# Swapping side chains on a minibinder for an NTF2 family protein

The target is a nuclear transport factor 2 (NTF2) family protein from Dokdonella sp.: MVSRAGRRRADKAAWRRWGWMLGAAYLVLVLASCQRSSDEEQLLQAVDAMEVAIEAGETGDFMQHLAEDFTANDGELDRTGMQRLLMAQALANTHIGVVRTGTDIQVTDQRANVQITLLVEGGSGRWLPERGSSFEISSGWRLRDGEWKCVNAQWERQL

The starting design is an 85-residue minibinder: QALFAALLDDEDDEDDFDDMLYYAYSLYKRRKALAALIADGDDEELLELLDRLDEKIEEILEIVREYFEENGLFDQFEFFFPDDQ

Modelled complex:
């Protein structure tokens, strides 16, 4: 009689423990999945904002996505140099068109790699195959103060 | 030409260049705001202000172009100004 009652109690307790453990594991998996999707969405939003900033000539809006230790092209540009280039670009030409034709994002922990392919339209305001330029931008990002900031970048003209 | 020489006379030319560039950028932003007002109206005085701002910005832009060329930054400059081929 005691063994029968004890077995039934053990079975009930075991099922509640397994149910709780399975529920907790499922919740952890769901949260991890949502976090990963949120990171990619945040990175895409940052890239979109930076593109809008370049086309609008809003240098400050672009720069706020860069880390304070940002460098580009193997250290040939620092954060100040990037700001100089963006201000000079805004002064020189208000009709730059930028079309992002490819984006690849790989998030690993609190770091990410973002590769972007851009098609840049010259000052005429028209897209011509012979006049358009294509660039590949590789960038490294770090989660900082709850926001993704670009720490490094390198770009190459493809044609 | 006197403005260009005055901006490059002292030993902290990089700071003077940054001050000039920031000033020109502030004129650029003011020009954008002015252009938006003209799109909503036909004020002749605003059109004249726009023309004067454009002339001032163009003067400073030539100095900026020379700075980039002299400091070997032209490849970065061409990336942002594809019409200067």
């Amino acid at each position: 009689m005691v063994s029968r009652a004890g077995r039934r109690r053990a079975d009930k307790a075991a099922w509640r423990r397994w149910g709780w453990m399975l529920g907790a594991a499922y919740l952890v998996l769901v949260l991890a999945s949502c976090q990963r999707s949120s990171d990619e969405e945040q990175l895409l939003q940052a890239v979109d904002a930076m593109e809008v900033a370049i086309e609008a000539g809003e240098t400050g809006d672009f720069m706020q996505h860069l880390a304070e230790d940002f460098t580009a092209n193997d250290g040939e540009l620092d954060r100040t140099g990037m700001q100089r280039l963006l201000m000079a670009q805004a002064l020189a030409n208000t009709h730059i068109g930028v079309v992002r034709t490819g984006t690849d994002i790989q998030v690993t922990d609190q770091r990410a790699n973002v590769q972007i392919t851009l098609l840049v339209e010259g000052g005429s305001g028209r897209w011509l195959p012979e006049r358009g330029s294509s660039f590949e931008i590789s960038s490294g990002w770090r989660l900082r103060d709850g926001e993704w900031k670009c720490v490094n970048a390198q770009w190459e003209r493809q044609l | 030409q006197a403005l260009f020489a005055a901006l490059l006379d002292d030993e902290d030319d990089e700071d003077d260049f940054d001050d000039m560039l920031y000033y020109a950028y502030s004129l650029y932003k003011r020009r954008k705001a002015l252009a938006a007002l003209i799109a909503d109206g036909d004020d002749e005085e605003l059109l004249e202000l726009l023309d004067r701002l454009d002339e001032k910005i163009e003067e400073i832009l030539e100095i900026v172009r020379e700075y980039f060329e002299e400091n070997g930054l032209f490849d970065q400059f061409e990336f942002f100004f594809p019409d200067d081929q």

The site centres on a target helix running from Arg84 to Ala92, mostly hydrophobic past that arginine. On one side lie the target's Ala56 to Thr59, and on the other its strand residues Phe135 and Trp155. The binder covers this surface with helices 2, 3 and 4.

Every structure and binding effect here is computed, not measured. Each trial is compared with the template, the best design so far.

## Trial 1: K32L/F80W

Carrying K32L/F80W, the binder is predicted to bind far less well than the template. The binder's Lys32 made a salt bridge to target Glu58 and a hydrogen bond to the Ala56 backbone, both impossible for leucine. Its Phe80 lay against target Leu85 and Gln89, where tryptophan may be too bulky. The variant cannot be placed reliably, so both explanations are inferences.

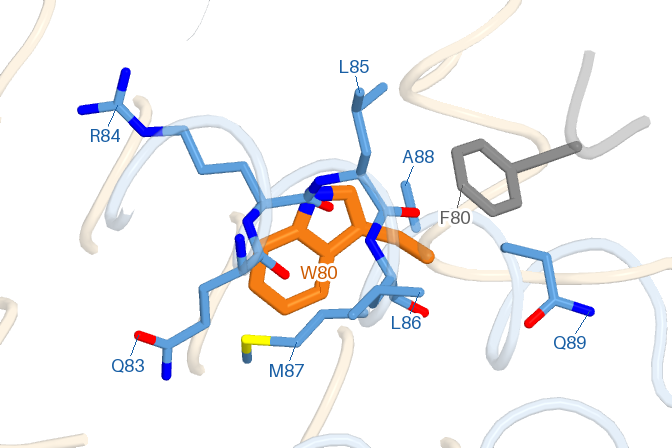
F80W overlaid on the earlier pose near target Leu85 and Gln89, with the old side chain gray, the new one orange and target residues blue. Dashes in these pictures mark polar contacts in a single prediction; some don't hold up in repeat predictions, and the text doesn't count them.

## Trial 2: E14R/L61I/F77L

Relative to the template, E14R/L61I/F77L gives a poorer predicted binder. Reversing the charge at binder position 14 removes a salt bridge to target Arg84, a plausible cost. The binder's Ile61 keeps target Leu91 but trades Ala92 for Arg126 and Trp127, while its Leu77 settles against target Leu85.

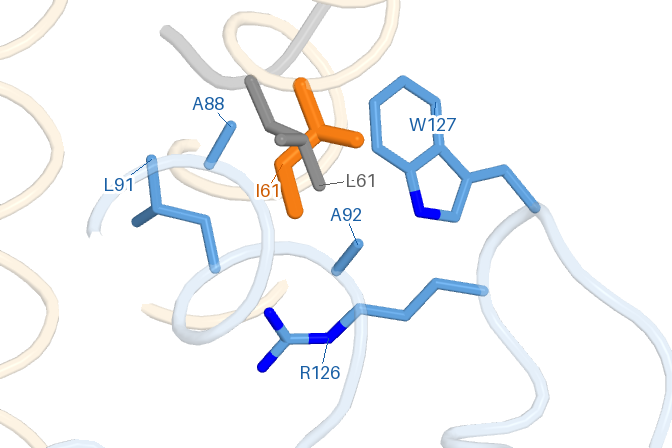
L61I among target Leu91, Ala92, Arg126 and Trp127.

## Trial 3: Q76T/F81Y

The Q76T/F81Y pair enhances predicted affinity. The binder repositions: residue 76 gives up a hydrogen bond to target Trp155 to rest on Leu85, and residue 81 moves from target Ala88, Gln89 and Ala92 to Asn93 and Gly122, a more polar spot that may suit tyrosine. The binder's Tyr67 also gains a hydrogen bond to target Arg84, and its Phe77 engages Ala88 and Gln89. Neither swap can take sole credit, and both enter the template.

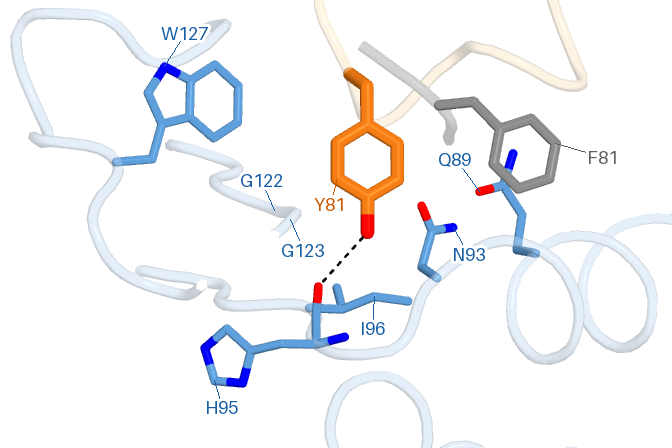
F81Y near target Asn93 and Gly122, with the old binder overlaid on the new pose.

## Trial 4: F17V/I57V

The expectation is that F17V/I57V weakens binding severely. The binder's Phe17 and Ile57 only grazed target Arg84 and Leu91, respectively, yet the variant finds no dependable binding position. Such light contacts don't explain the result; the larger side chains may support the binder's own fold.

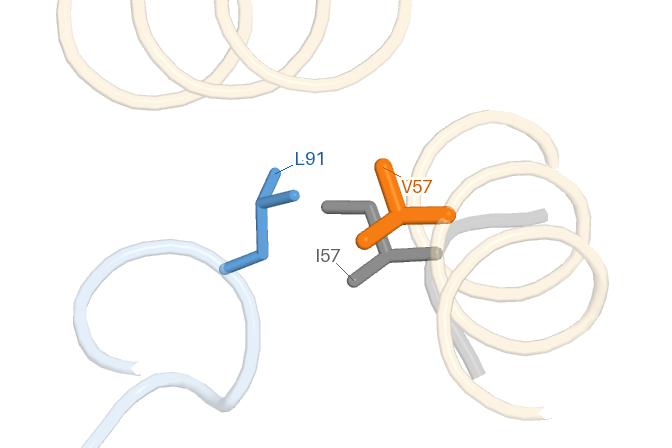
I57V beside target Leu91.

## Trial 5: K29H/F77Q

With K29H/F77Q, the binder's modelled binding is greatly impaired. Histidine, shorter than lysine and mostly uncharged, loses the salt bridge from binder position 29 to target Glu58. Polar Gln77 abandons the target's Leu85, Ala88 and Gln89 as the binder shifts. Either loss could matter.

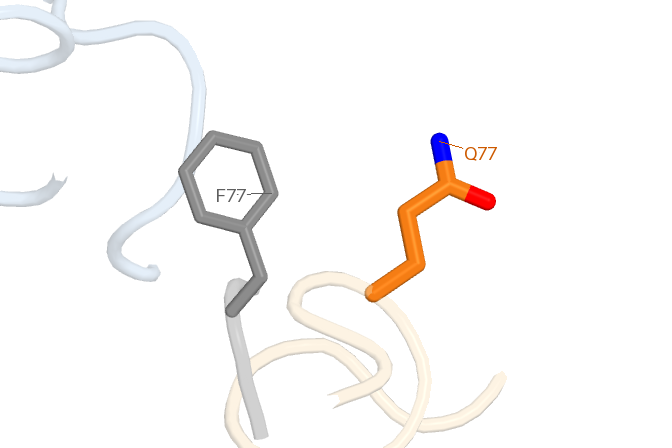
F77Q with the old binder overlaid on the new pose and no target residue close enough to draw.

## Trial 6: Y25M/Y81L

Against the template, Y25M/Y81L yields a weaker binder in the prediction. The binder's Tyr25 hydrogen-bonded to the backbone of target Gly57 and Thr59. Methionine offers hydrophobic contact with target Met87, Ala90 and Leu91, but has no hydroxyl for those bonds. The binder's smaller Leu81 loses target Gly122 and only brushes Gln89 and Asn93.

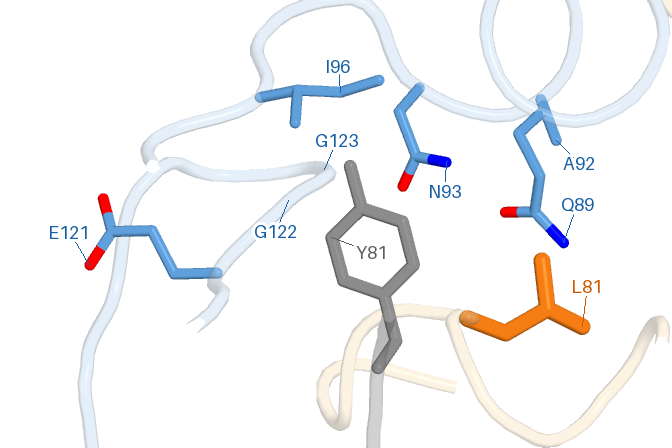
Y81L near target Gln89, Asn93 and Gly122.

## Trial 7: F17Q/F80H

The F17Q/F80H swaps sharply reduce computed affinity. Both polar replacements come away from the target, where the binder's Phe17 had skimmed Arg84 and its Phe80 had leaned on Gln89. The binder moves toward target Arg126 and Trp127, while its Glu14 and Tyr67 lose their bonds to Arg84. The two rings may have helped hold the earlier arrangement.

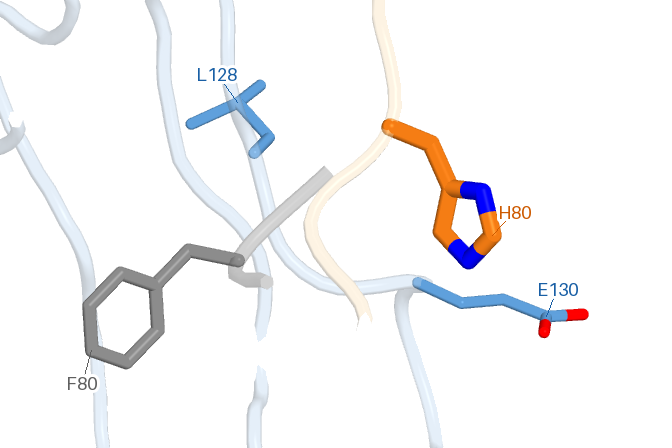
F80H near target Leu128 and Glu130, with the old binder overlaid on the new pose.

## Trial 8: Y22T/Y25L/Y81L

My guess is that Y22T/Y25L/Y81L weakens binding greatly. The binder's Thr22 drops a hydrogen bond to target Gln83, its Leu25 cannot bond to the Gly57 and Thr59 backbone, and its Leu81 again makes only glancing contact. The unchanged binder Tyr28 also leaves target Gly57, Ala90 and Leu91, suggesting that this stretch of helix 2 has loosened.

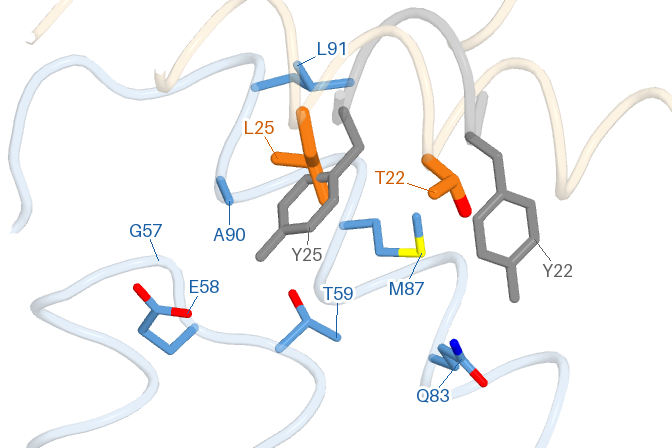
Y25L and Y22T facing target Gly57, Thr59, Gln83 and Met87.

## Trial 9: E14K/L73E

Carrying E14K/L73E, the binder is much impaired in predicted binding. Its Lys14 forfeits the salt bridge to target Arg84, and its Glu73 forms one instead, leaving target Glu76. The binder's Phe68 also loses target Leu85. A replacement salt bridge apparently does not make up for the disturbance.

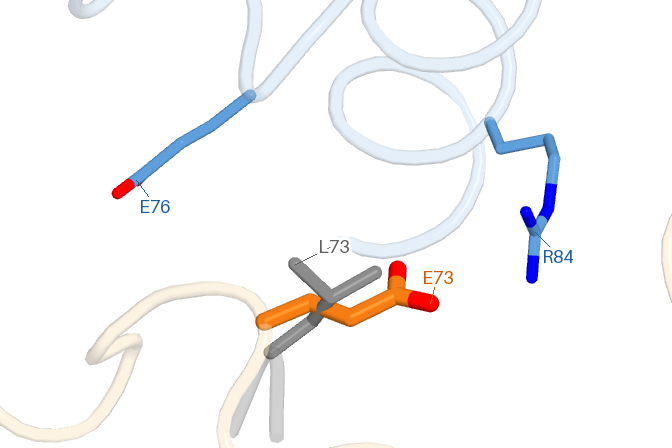
L73E near target Glu76 and Arg84.

## Trial 10: L21I/F68Y

Compared with the template, L21I/F68Y makes a far poorer modelled binder. The binder's Ile21 keeps target Met87 but loses Arg84, and its Tyr68 scarcely meets Leu85 and Ala88, where phenylalanine sat snugly. Binder Tyr67 loses its hydrogen bond to Arg84 too. This surface seems sensitive to even a shifted branch or an added hydroxyl.

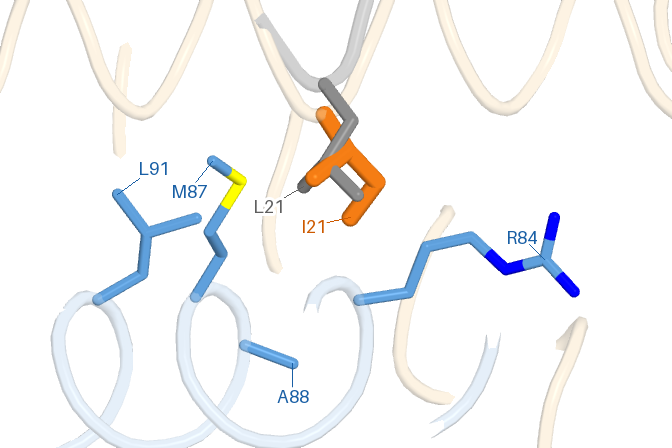
L21I beside target Arg84 and Met87.

## Trial 11: Y28A/F74G

The Y28A/F74G pair lowers predicted affinity. The binder's Ala28 still reaches target Leu91, but not Gly57 or Ala90. Binder position 74 has no lasting contact either way, though glycine may destabilize helix 4. The binder resettles, gaining salt bridges to target Arg126 while its Phe77 and Phe80 lose their hold around Ala88 and Gln89.

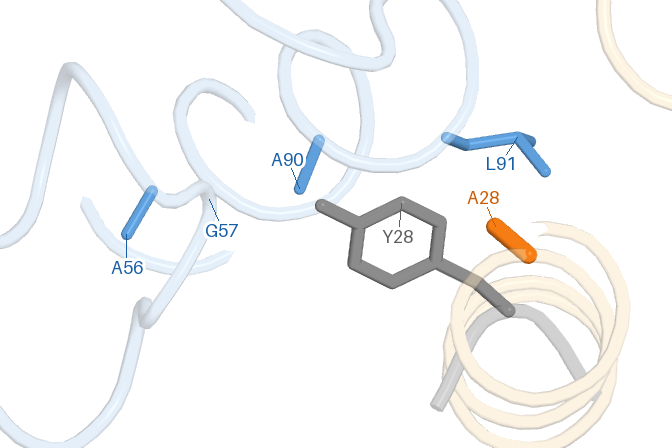
Y28A facing target Gly57, Ala90 and Leu91.

## Trial 12: A24I/F79Y

The expectation is that A24I/F79Y weakens binding drastically. The binder's Ala24 sat against target Leu91, where isoleucine may not fit, and its Phe79 lay on target Phe135 and Trp155. With no trustworthy structure for the variant, crowding remains a guess.

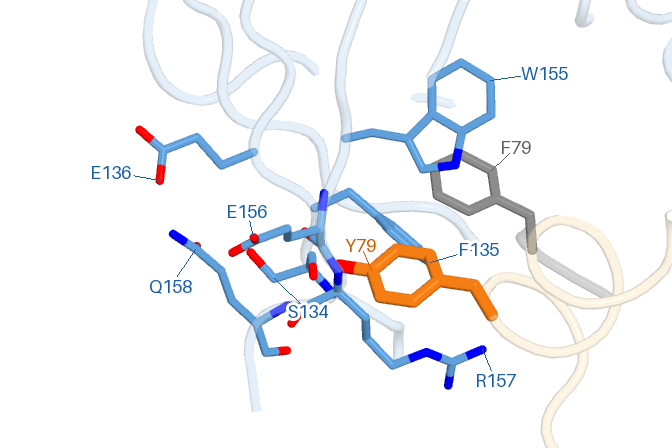
F79Y overlaid on the earlier pose near target Phe135, Trp155 and Arg157.

## Trial 13: Y67W/P82F

With Y67W/P82F, the binder is improved in predicted binding. Its Pro82 hardly reached target Ser133 and Arg157, whereas Phe82 spreads over Val120, Glu121 and Gly122. The binder's Trp67 gives up the hydrogen bond to target Arg84, and its Tyr81 leaves Asn93, but its Phe79 gains a backbone hydrogen bond with Arg157. The new aromatic contact is the likelier source of the gain, though it is not tested alone. Both swaps join the template.

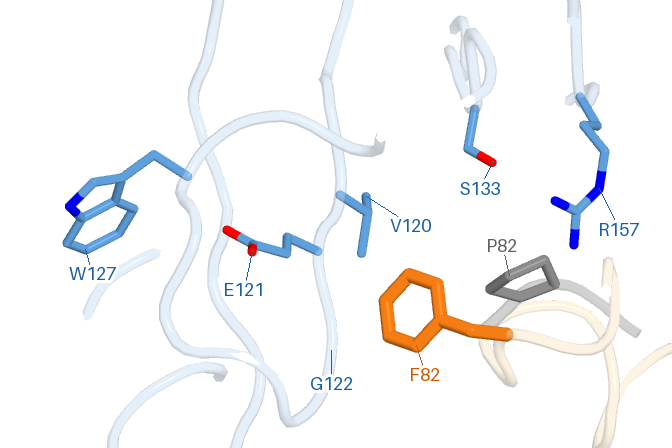
P82F near target Val120, Glu121 and Gly122.

## Trial 14: Y22D/A24G/F79Q

Relative to the template, Y22D/A24G/F79Q makes a better predicted binder. The binder's Asp22 loses the hydrogen bond to target Gln83, and its Gly24 only skims Leu91. Its Gln79 releases target Glu156 and Arg157, but keeps Phe135 and hydrogen-bonds to Trp155. Meanwhile binder Tyr25 gains target Ala90, and binder Phe80 gains Leu85 and a backbone hydrogen bond with Asn93. Smaller side chains may let these neighbours seat better. All three swaps are carried forward.

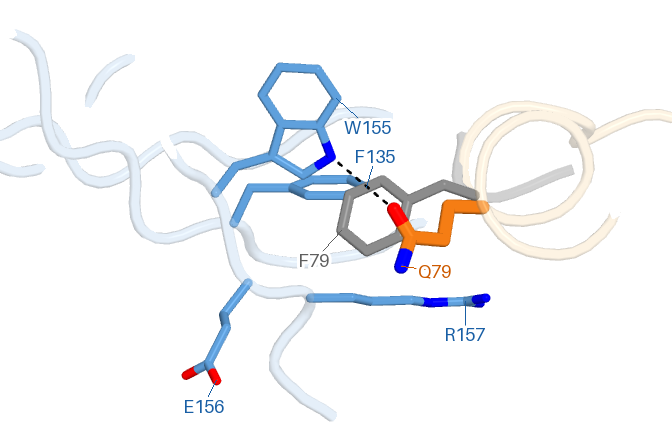
F79Q beside target Phe135 and Trp155.

## Trial 15: F68V/F77L/F80Y

The F68V/F77L/F80Y swaps cut computed affinity steeply. The binder's Val68 retains only a faint touch on target Ala88, and its Leu77 moves to Leu128 and Phe135 as the binder is displaced. Its Tyr80 loses everything phenylalanine held, including target Leu85, Gln89, Phe135 and Trp155. These rings probably seat the binder on the central helix together.

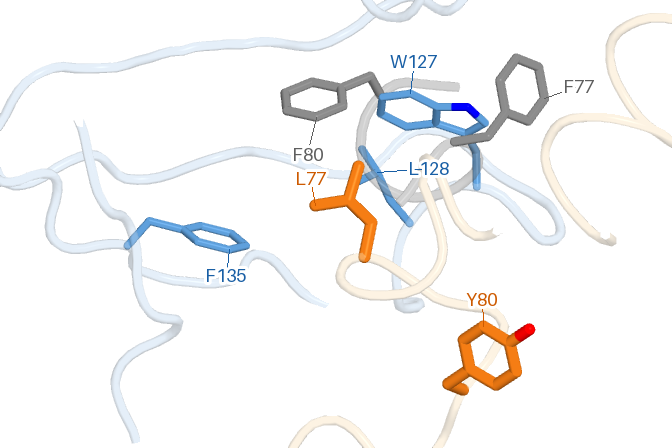
F80Y and F77L near target Trp127, Leu128 and Phe135, with the old binder overlaid on the new pose.

## Trial 16: K56E/T76L/F77L

My guess is that K56E/T76L/F77L leaves binding about the same. Binder position 56 stays clear of the target. The binder's Leu76 exchanges a hydrogen bond to target Glu76 and contact with Leu85 for contact with target Leu77, while the binder's own Leu77 covers Leu85 and Ala88. F77L is tolerated here, which points toward its companion swaps in trials 2 and 15. The template stays.

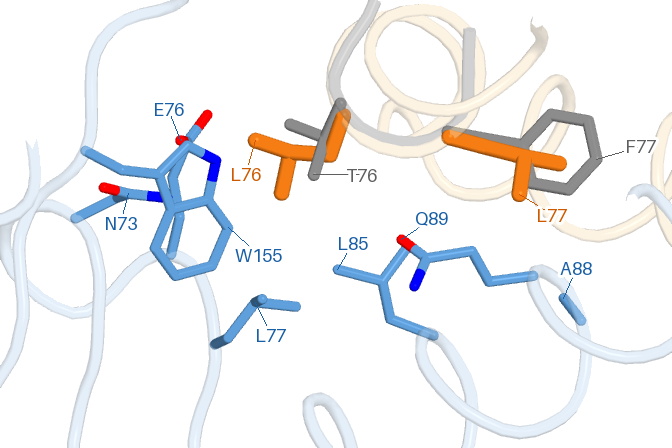
T76L and F77L near target Glu76, Leu77, Leu85 and Ala88.

## Trial 17: E14D/K32R

Carrying E14D/K32R, the binder is essentially unchanged in predicted binding. Its Glu14 no longer holds the target in this template, and neither does aspartate. Its Arg32 loses the salt bridge to target Glu58 and moves its hydrogen bond from the Ala56 backbone to that of Glu55, apparently a fair exchange. Neither swap is kept.

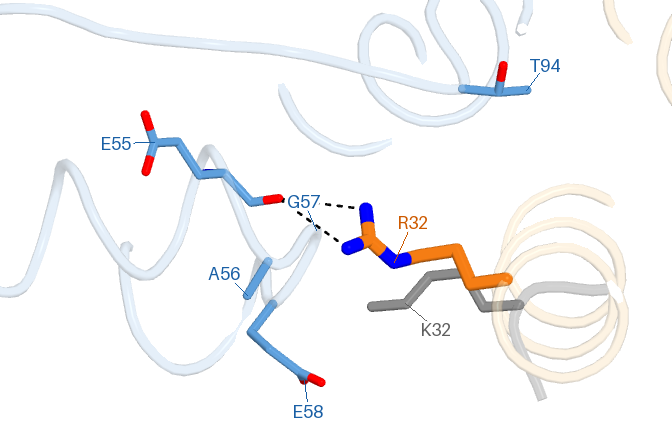
K32R near target Glu55, Ala56 and Glu58.

## Trial 18: L3Y/D9A

Against the template, L3Y/D9A gives a roughly equivalent modelled binder. Neither binder position engages the target before or after. A new hydrogen bond from binder Asp83 to the target's Ser124 backbone brings no evident benefit, and the template stands.

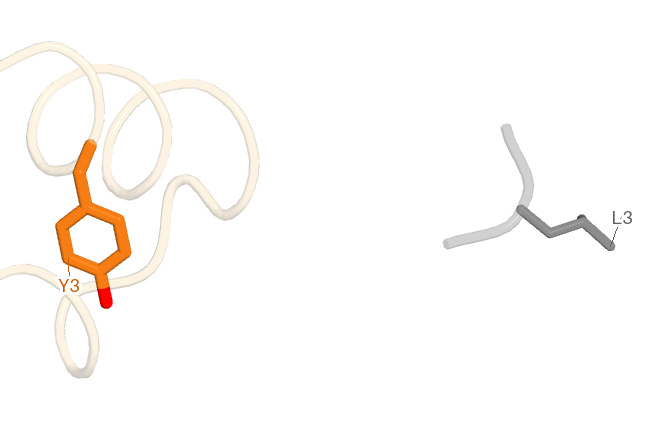
L3Y with the old binder overlaid on the new pose and no target residue close enough to draw.

## The resulting design

The best design comes from trial 14 and carries Y22D/A24G/Y67W/Q76T/F79Q/F81Y/P82F. It is predicted to bind far better than the start, with a confidently modelled interface.

Its sequence is: QALFAALLDDEDDEDDFDDMLDYGYSLYKRRKALAALIADGDDEELLELLDRLDEKIEEILEIVREWFEENGLFDTFEQFYFDDQ

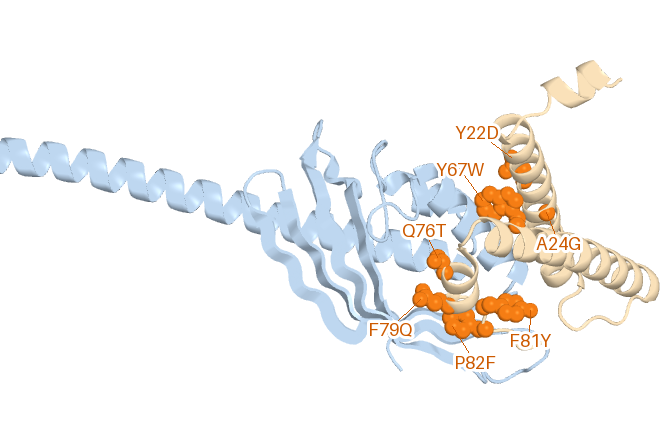
The final complex, with the target pale blue, the binder pale orange and side chains that differ from the start as orange spheres.

## What this target wants

The predictions favor hydrophobic cover for the target's central helix, from binder Leu21, Leu61, Phe68 and Phe80, with phenylalanine or leucine at 77. Toward the target's strands, they favor binder Tyr81 by Ala92, Phe82 over Val120 and Gly122, and Gln79 hydrogen-bonding to Trp155.

Around the target's Ala56 to Thr59, they favor binder Tyr25 for backbone hydrogen bonds, Tyr28 for packing, lysine at 29 to pair with Glu58, and lysine or arginine at 32. The target's Arg84 keeps an acidic partner in binder Asp18.

They disfavor variants with a positive charge at binder position 14, bulk at 24, glutamine at 77, leucine at 81, or a replacement for Phe17, Tyr25, Phe68 or Phe80. Every trial combined swaps, so these preferences are inferred from groups of changes.